# Fitting a minibinder to the copper chaperone PCu(A)C

A methionine stands out at this site, its long, flexible, sulfur-bearing side chain offered from a strand to whatever settles against it. It belongs to our target, the copper chaperone PCu(A)C from Sphingomonadales, and our candidate partner was a helical minibinder of 94 residues.

Here is the target sequence: MRIASSLALAAALSALAGCGPSEPASPIAIENAEVRLPAVSGRPGAGYFAITARGAKDTLTGVTAQGAERVELHESMNEGGVMRMEAIAEVPLTPGVRVAFEPGGKHLMLFGVDPALKAGGTIPLTFSFAGAQPVTVQAKLVAPGGGGHSGH

And here is the starting binder: MRRRKKKYSREELEKILRETVKAYLKLAESPDYDPEDALLELGDQVQYLMFEEEMPADTINKIVKEEFKKSDNESIRELSQQLFTEEDRERYRR

Predicted starting complex, target first:
């Protein structure tokens, strides 16, 4: 009866060991990158993602999108009913601290979005840093207002 | 390299705003969308028009209220009360 408990523990440990990532992890983690297409022709699209520096302090200094002419970083704030918006030049990345870009907060504005782009595809976003090498991810192209955003 | 900003007339900005509000309201009313998420994105778009295109806050509030009043969804109509006022625009002009 007691050997079975040991085998179950070994199997559980093996399963955990088998879920390890590939060895060369990027010093910057970028998650859930998406670009929301313009709701009105000629208006900017929006971009969202989460970003974490894994080991070393760094700074996000810019983003480009293959399929848009220009990308700007902005932050919206609503403090006690007072609305504010600022263009941001850079984002400090403290190791292990997740920084989220989300509607109503930090976000990308994408100008000159190629009108041939459609929801369901992807476009490359390239993130530039003060320290790390640039990182390119494939951002999901989604309908404006978070179409298909089942999880919020 | 920043693209040179196009100058819009007052009439063009009002049309852009109205089209933008209508588009996001349609999304927020859809059963497949989270209304709060869609309206937060609308807020980001409206703030861009207010601060980067310098659209007057009273014009923004008038147009948004006109369009929100047409919604059948009471929760959407209530969310419009968090939009900019002329006082907010004056505070941020500095």
């Amino acid at each position: 009866m007691r050997i079975a408990s040991s085998l179950a523990l070994a199997a559980a440990l093996s399963a955990l060991a088998g879920c390890g990532p590939s060895e060369p992890a990027s010093p910057i983690a970028i998650e859930n990158a998406e670009v929301r297409l313009p709701a009105v022709s000629g208006r900017p699209g929006a971009g969202y993602f989460a970003i974490t520096a894994r080991g070393a302090k760094d700074t996000l200094t810019g983003v480009t999108a293959q399929g848009a002419e220009r990308v700007e970083l902005h932050e919206s704030m609503n403090e006690g009913g007072v609305m504010r918006m600022e263009a941001i030049a850079e984002v400090p990345l403290t190791p292990g601290v997740r920084v989220a870009f989300e509607p109503g907060g930090k976000h990308l504005m994408l100008f000159g979005v190629d009108p041939a782009l459609k929801a369901g595809g992807t476009i490359p976003l390239t993130f530039s840093f003060a320290g790390a090498q640039p990182v390119t991810v494939q951002a999901k192209l989604v309908a404006p207002g978070g179409g298909g955003h089942s999880g919020h | 390299m920043r693209r040179r900003k196009k100058k819009y007339s007052r009439e063009e900005l009002e049309k852009i705003l109205r089209e933008t509000v209508k588009a996001y309201l349609k999304l927020a009313e859809s059963p497949d969308y989270d209304p709060e998420d869609a309206l937060l994105e609308l807020g980001d778009q409206v703030q861009y028009l207010m601060f980067e295109e310098e659209m007057p806050a009273d014009t923004i509030n008038k147009i948004v209220k006109e369009e929100f009043k047409k919604s059948d969804n009471e929760s959407i109509r209530e969310l419009s009360q968090q939009l900019f006022t002329e006082e907010d625009r004056e505070r941020y002009r500095r």

However plausible they look, all these structures and binding effects were computed, and none was measured.

In the starting model, the binder's first helix lay along the target's Ala39, Val40 and Arg43. Its second helix ran from the target's Arg36, past Ser76, to Met83 and Met85. At each step, a script made one or more substitutions in the best design so far, which we will call the template. Substitutions always refer to the binder.

## Step 1: E19L

Following E19L, predicted affinity for the target was roughly maintained. Glu19, in the first helix, rested against the target's Val40, and leucine did the same. Some contacts dropped away elsewhere, including a hydrogen bond from binder Gln47 to target Ser76. A more hydrophobic neighbor for the valine apparently offered no net advantage, and the template stayed as it was.

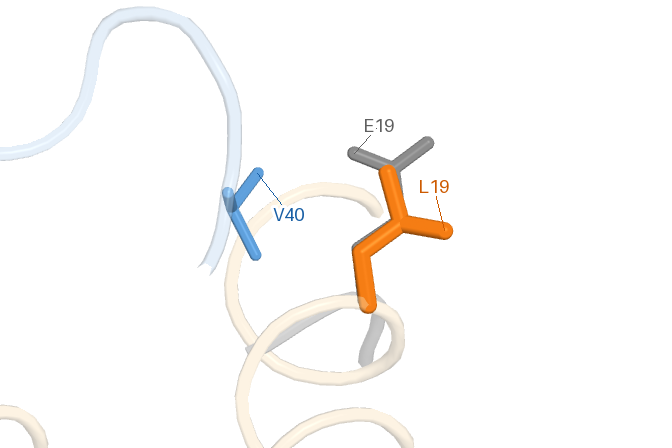
E19L beside target Val40, with the old side chain gray, the new one orange and target residues blue. The close-ups each come from a single predicted structure, whose polar contacts are dashed; the text counts only contacts that most of the models share.

## Step 2: E90K

The E90K mutation boosted predicted affinity. This position lies in the binder's C-terminal tail, and neither glutamate nor lysine kept a steady hold on the target. Elsewhere, binder Phe51 picked up a contact with target Met83. Any effect of the charge reversal was presumably indirect. Lys90 entered the template.

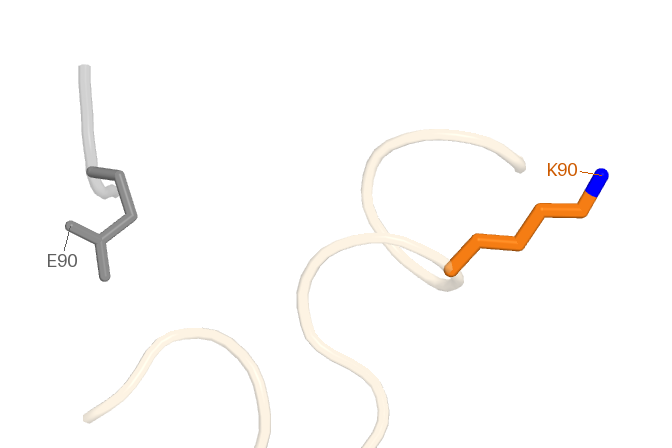
E90K, with the old binder overlaid on the new pose and no target residue near enough to draw.

## Step 3: E19Y

When the binder carried E19Y, its computed affinity fell sharply. Tyrosine still met target Val40, and binder Tyr48 gained a contact with target Pro44. However, binder Tyr33 and Glu41 lost hydrogen bonds to the target's Pro144 backbone and Tyr48, respectively, and binder Phe51 left target Met83. Since leucine had been tolerated, the bulky ring may have disturbed how the binder sat. We kept Glu19.

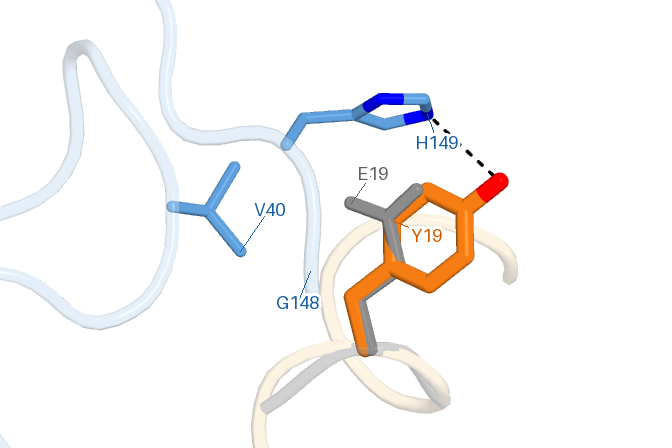
E19Y near target Val40, Gly148 and His149, with the old binder overlaid on the new pose.

## Step 4: Y24L

Y24L was a large predicted loss for binding. Tyr24, also in the first helix, had leaned on the target's Ala39, and with leucine there, the binder could not be placed reliably. A flat ring may cover that small residue, or support the binder's own fold, in a way that a branched chain cannot. Tyrosine stayed.

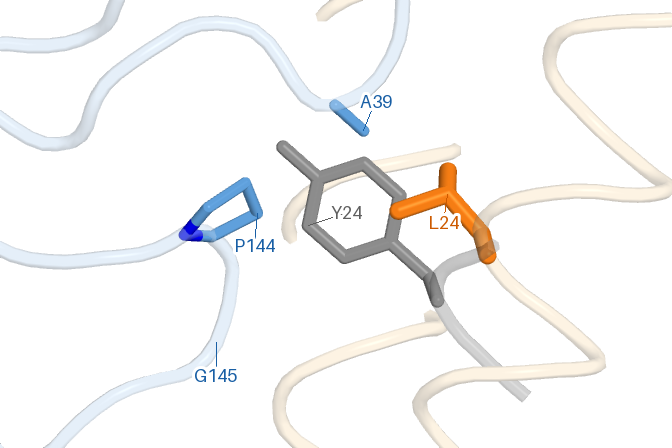
Y24L with target Ala39, Pro144 and Gly145.

## Step 5: S71G

S71G likely made the binder looser than the template, according to the prediction. Neither residue at this loop position made lasting contact with the target. Yet binder Tyr33 lost its hold on target Pro144 and Gly146, and binder Glu41 lost its hydrogen bond to target Tyr48. Glycine may have loosened the fold, though the contacts cannot establish that. We retained serine.

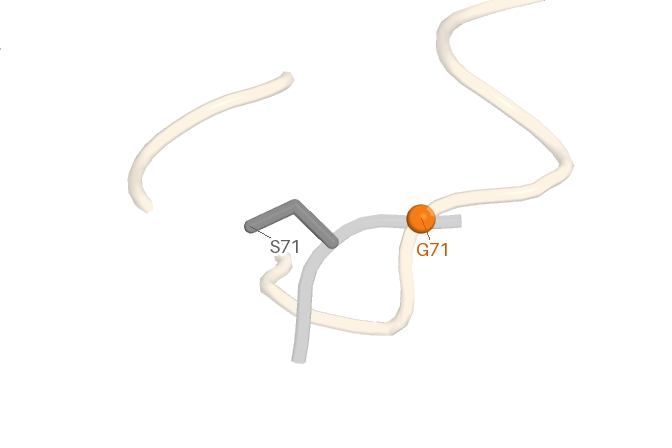
S71G, with no target residue close enough to show.

## Step 6: E19W

According to the structural model, E19W greatly decreased binding. Glutamate had sat against target Val40, whereas the tryptophan variant had no trustworthy placement. Taken with leucine and tyrosine, this suggests room for a moderate side chain here but not for an aromatic ring. The template was unchanged.

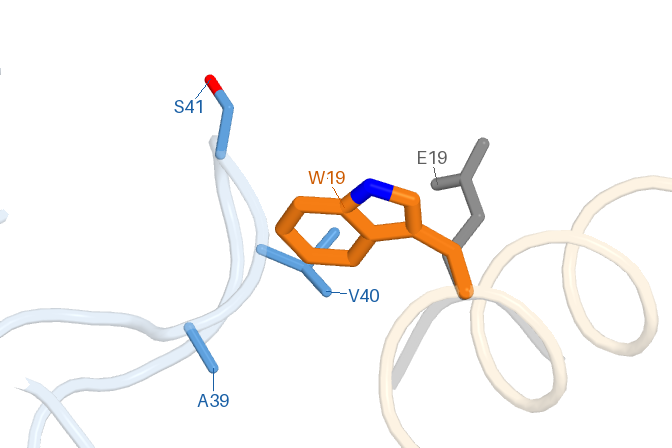
E19W overlaid on the earlier pose, near target Ala39, Val40 and Ser41.

## Step 7: A38G, E41Q, D44N and E53R

Following A38G, E41Q, D44N and E53R together, predicted affinity decreased steeply. All four lie in the second helix. Glu41 had formed a salt bridge with target Arg36 and hydrogen bonds to target Tyr48 and the Gly145 backbone. Asp44 had hydrogen-bonded to target Ser76 and the Gly104 backbone, next to His107. Ala38 and Glu53 had only grazed the target's Gly145 and Arg43, respectively.

The variant's position on the target was unresolved. Amides cannot supply the charge of carboxylates, glycine tends to weaken helices, and the new arginine could repel target Arg43. Any of these might have contributed, and none of the substitutions was kept.

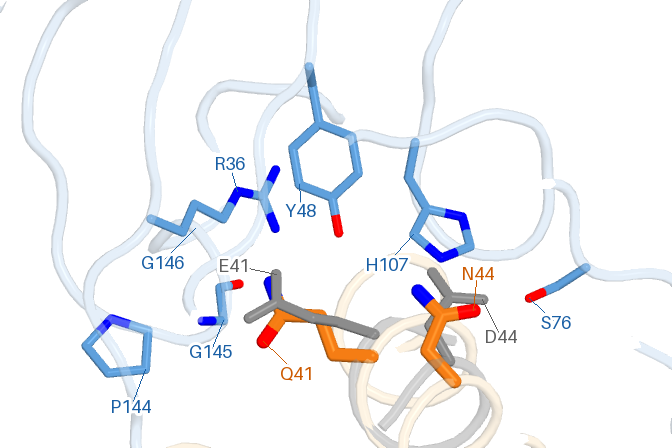
D44N and E41Q overlaid on the earlier pose, among target Arg36, Tyr48, Ser76, His107 and Gly145.

## Step 8: Y24N

The Y24N mutation severely compromised predicted affinity. The ring that had met target Ala39 gave way to a small polar amide, and no dependable complex emerged. Because hydrophobic leucine had also fared badly, the missing ring seemed a better explanation than polarity alone. We kept tyrosine.

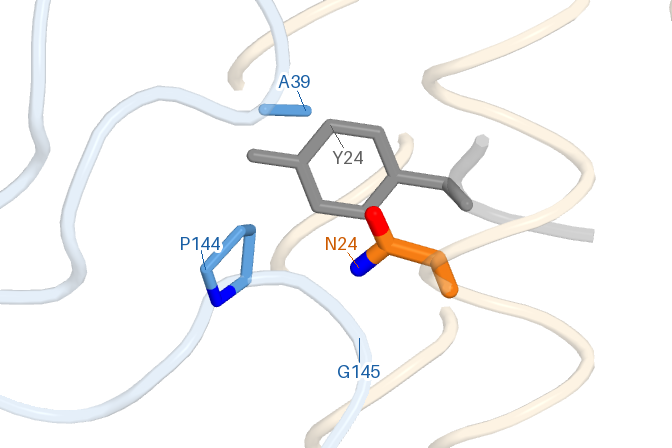
Y24N alongside target Ala39, Pro144 and Gly145.

## Step 9: D32G

With D32G in the binder, its modelled affinity rose. Position 32 sits in the loop between the first two helices, and both aspartate and glycine only brushed target Gly148. Binder Glu52 gained a contact with target His74, while binder Glu41 lost its bond to target Tyr48 and binder Phe51 left target Met83. That mixed exchange does not explain the gain, although glycine may let the loop turn more easily. Gly32 joined the template.

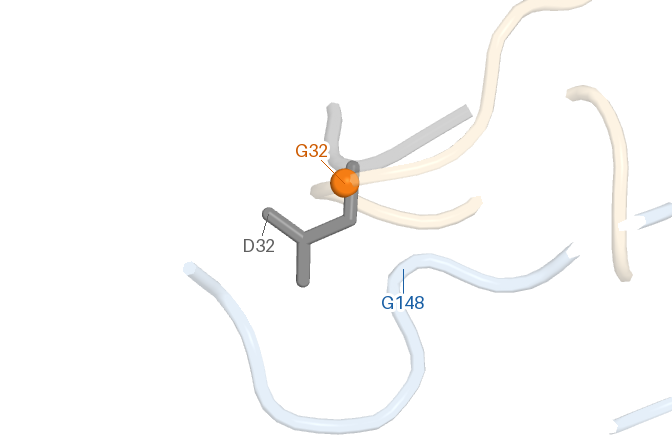
D32G next to target Gly148.

## Step 10: L49I

L49I was a predicted gain for binding. In the second helix, leucine and isoleucine alike made only glancing contact with target Arg43. The changes came elsewhere: binder Glu53 formed a salt bridge with that arginine, and binder Gly32 made a backbone-to-backbone hydrogen bond with target Gly148. Moving the side chain's branch point may have subtly adjusted the helix packing. We carried Ile49 forward.

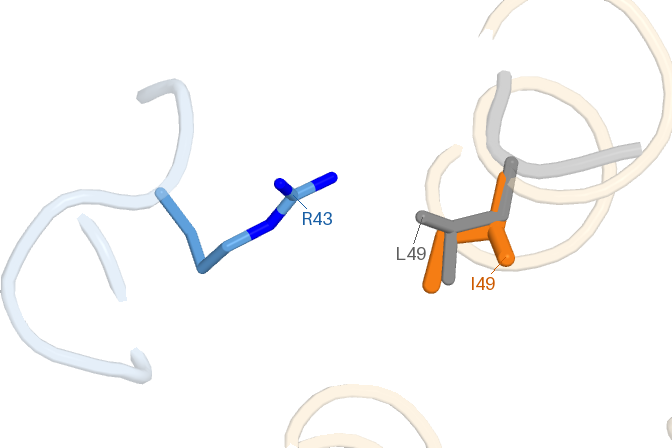
L49I next to target Arg43.

## Step 11: T20V, Y24F, Q47G and E87P

T20V, Y24F, Q47G and E87P together were predicted to make a tighter binder than the template. In the first helix, Val20 settled against target Val40, which threonine had only skimmed, a sensible pairing of nonpolar groups. Phe24 preserved the tyrosine's contacts with target Ala39 and Gly145, suggesting that the hydroxyl was dispensable.

In the second helix, Gly47 gave up the glutamine's hydrogen bond to target Ser76 and most of its contact with target Met83 and Met85. In the tail, Pro87 came lightly against target Gly80, where glutamate had made no steady contact. Binder Asp44 also gained a hydrogen bond to target Tyr48. We cannot divide the credit, and all four substitutions entered the template.

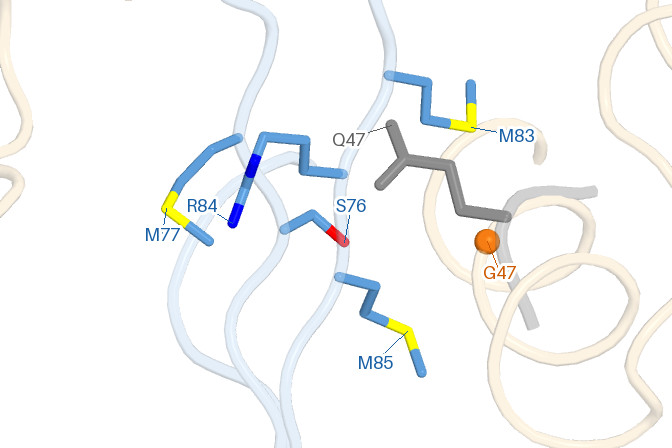
Q47G with target Ser76, Met83, Arg84 and Met85.

## Step 12: E52M

According to the structural model, E52M left binding essentially unaffected. At this second-helix position, methionine kept the glutamate's contact with target His74 and also reached target Glu86. Meanwhile, the backbone bond between binder Gly32 and target Gly148 disappeared. A negative charge here did not seem essential, but the template kept Glu52.

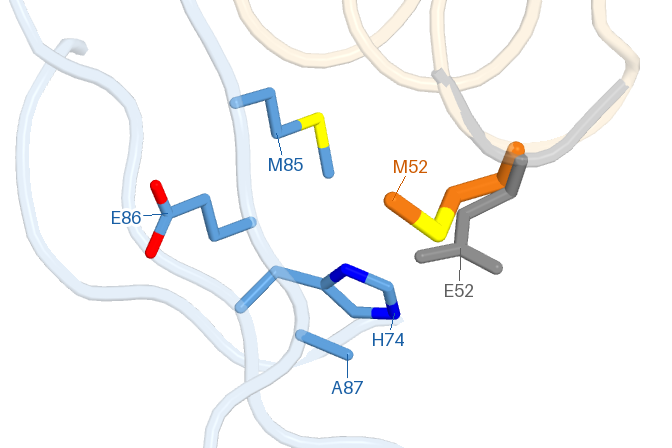
E52M near target His74, Met85, Glu86 and Ala87.

## Step 13: E86D

Following E86D, computed affinity held about level. The binder's Glu86, in the tail, had just reached target Gly81, and the shorter aspartate made no steady contact. So faint a touch probably contributed little. The template did not change.

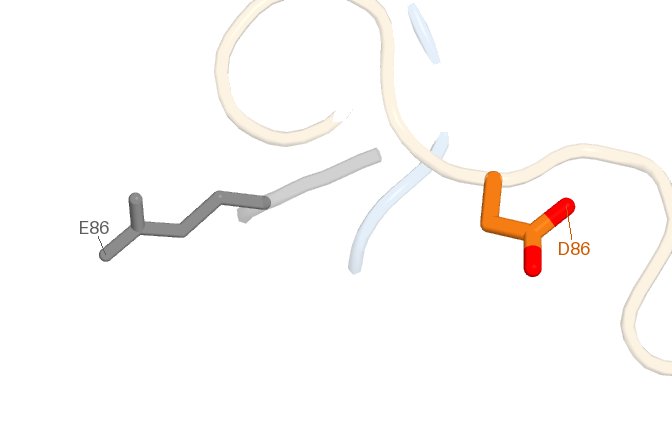
E86D, with the old binder overlaid on the new pose and no target residue in drawing range.

## Step 14: E41D

The E41D mutation compromised predicted affinity. Aspartate kept the salt bridge to target Arg36 and the hydrogen bond to the target's Gly145 backbone, and it even bonded to target Tyr48. But it no longer lay snugly along the arginine.

Farther away, binder Gly32 lost its bond to target Gly148. Binder Phe51 traded the target's Met83 and Arg84 for His74, and binder Tyr48 picked up target Pro44. Perhaps the shorter acid reached its partners only by pulling the helix out of its preferred position. We kept Glu41.

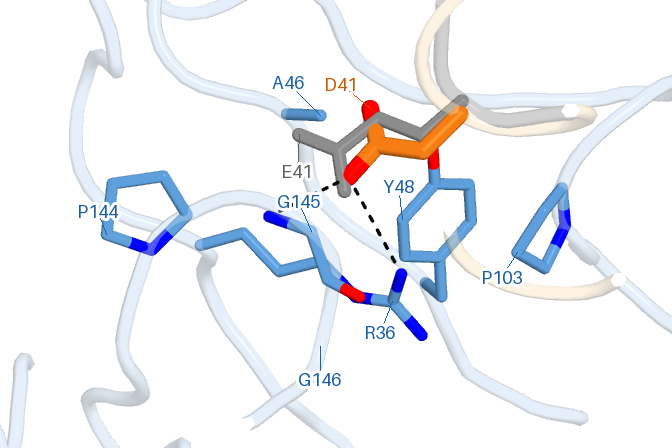
E41D among target Arg36, Tyr48, Pro144 and Gly145.

## Step 15: Y8S, I16F, F24W and R91K

When the binder carried Y8S, I16F, F24W and R91K, its predicted affinity fell a long way. Tyr8, in the N-terminal loop, had been marginally in contact with target Arg43, and Ile16 had rested firmly against it. Phe24 had covered target Ala39 and Gly145, while Arg91 in the tail had no regular partner.

The model offered no convincing arrangement for this variant. Larger rings at positions 16 and 24 may have crowded the first helix, but no substitution was tested alone. All four were dropped.

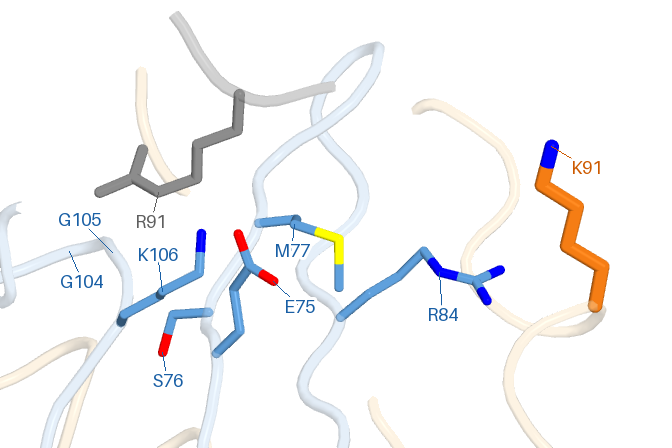
R91K overlaid on the earlier pose, near target Glu75, Ser76, Met77 and Arg84.

## Step 16: T59K

T59K was about binding-neutral in the prediction. Position 59 is in the third helix, and neither threonine nor lysine engaged the target steadily, which probably explains why the added charge mattered so little. Threonine remained.

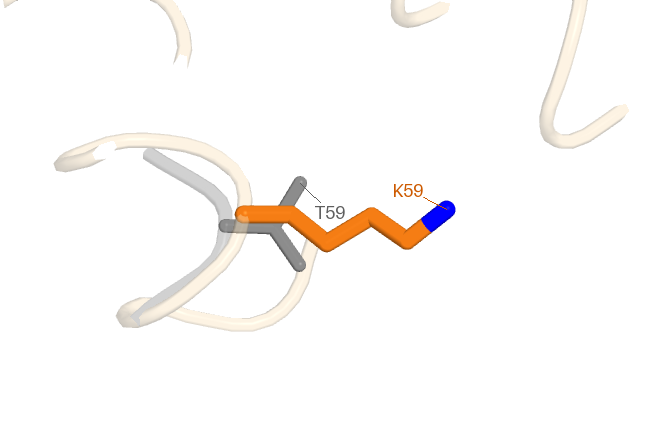
T59K, with no target residue near enough to appear.

## Step 17: R91W

R91W likely made the modelled binder neither tighter nor looser. Like the arginine, tryptophan found no lasting partner on the target, so its large surface apparently went unused. The backbone bond from binder Gly32 to target Gly148 vanished again, with little evident cost. We kept Arg91.

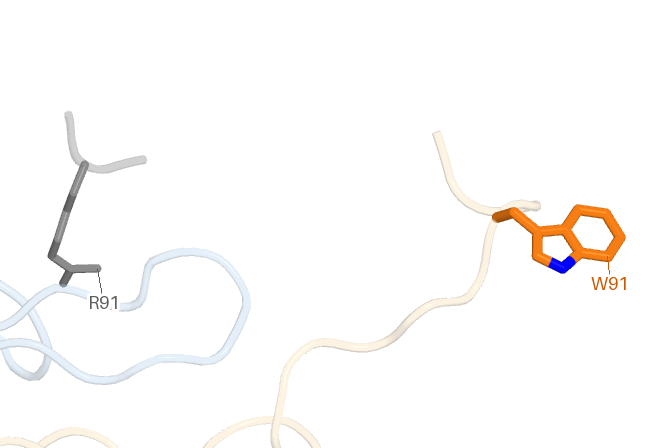
R91W, with the old binder overlaid on the new pose and no target residue nearby to draw.

## Step 18: E41W

According to the structural model, E41W decreased binding drastically. Tryptophan spread across the target's Arg36, Ala39, Tyr48, Pro144 and Gly145, but it lost the glutamate's salt bridge and backbone hydrogen bond. The whole binder shifted. Its Leu27 gained contact with target Gly145, while its Val20 left target Val40 and its Phe24 left target Ala39 and Gly145. With the aspartate result, this suggests that both charge and size matter at position 41. Glutamate stayed.

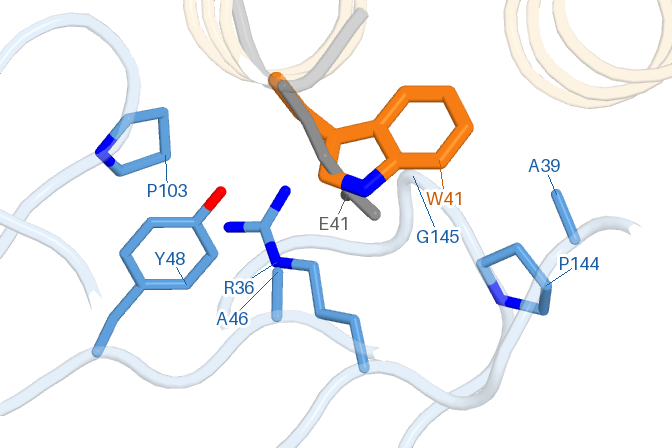
E41W among target Arg36, Ala39, Tyr48, Pro144 and Gly145.

## What this target wants from a binder

The best design was the template from step 11, carrying T20V, Y24F, D32G, Q47G, L49I, E87P and E90K. It was predicted to bind far better than the starting design, with a confidently modelled interface.

Here is its sequence: MRRRKKKYSREELEKILREVVKAFLKLAESPGYDPEDALLELGDQVGYIMFEEEMPADTINKIVKEEFKKSDNESIRELSQQLFTEPDRKRYRR

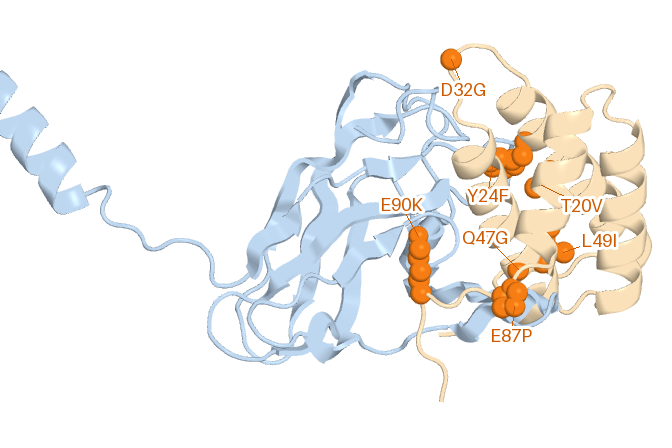
The final complex, with the target pale blue, the binder pale orange and side chains that differ from the start as orange spheres.

The predictions favored a second helix with well-placed acids, especially a full-length glutamate at position 41 facing target Arg36. Binder Asp37 paired with the same arginine, Glu53 paired with target Arg43, and Asp44 hydrogen-bonded to the target's Tyr48, Ser76 and Gly104. Those acids were never changed on their own.

Aromatic residues covered the methionine-rich patch. Binder Tyr48 lay against the target's His74, Met85, Met109 and Phe111, while binder Phe51 and Phe84 met target Met83. Their importance is inferred from contacts alone.

Along the first helix, the predictions favored phenylalanine or tyrosine at position 24, over target Ala39, and moderate side chains at 19 and 20, beside target Val40. They also favored Gly32, Ile49 and Lys90, probably through indirect effects.

They disfavored aromatic bulk at 19, leucine or asparagine at 24, a shorter acid or a large ring at 41, and glycine at 71. Above all, the modelled interface seemed to reward side chains sized so that the first two helices could sit on the target together.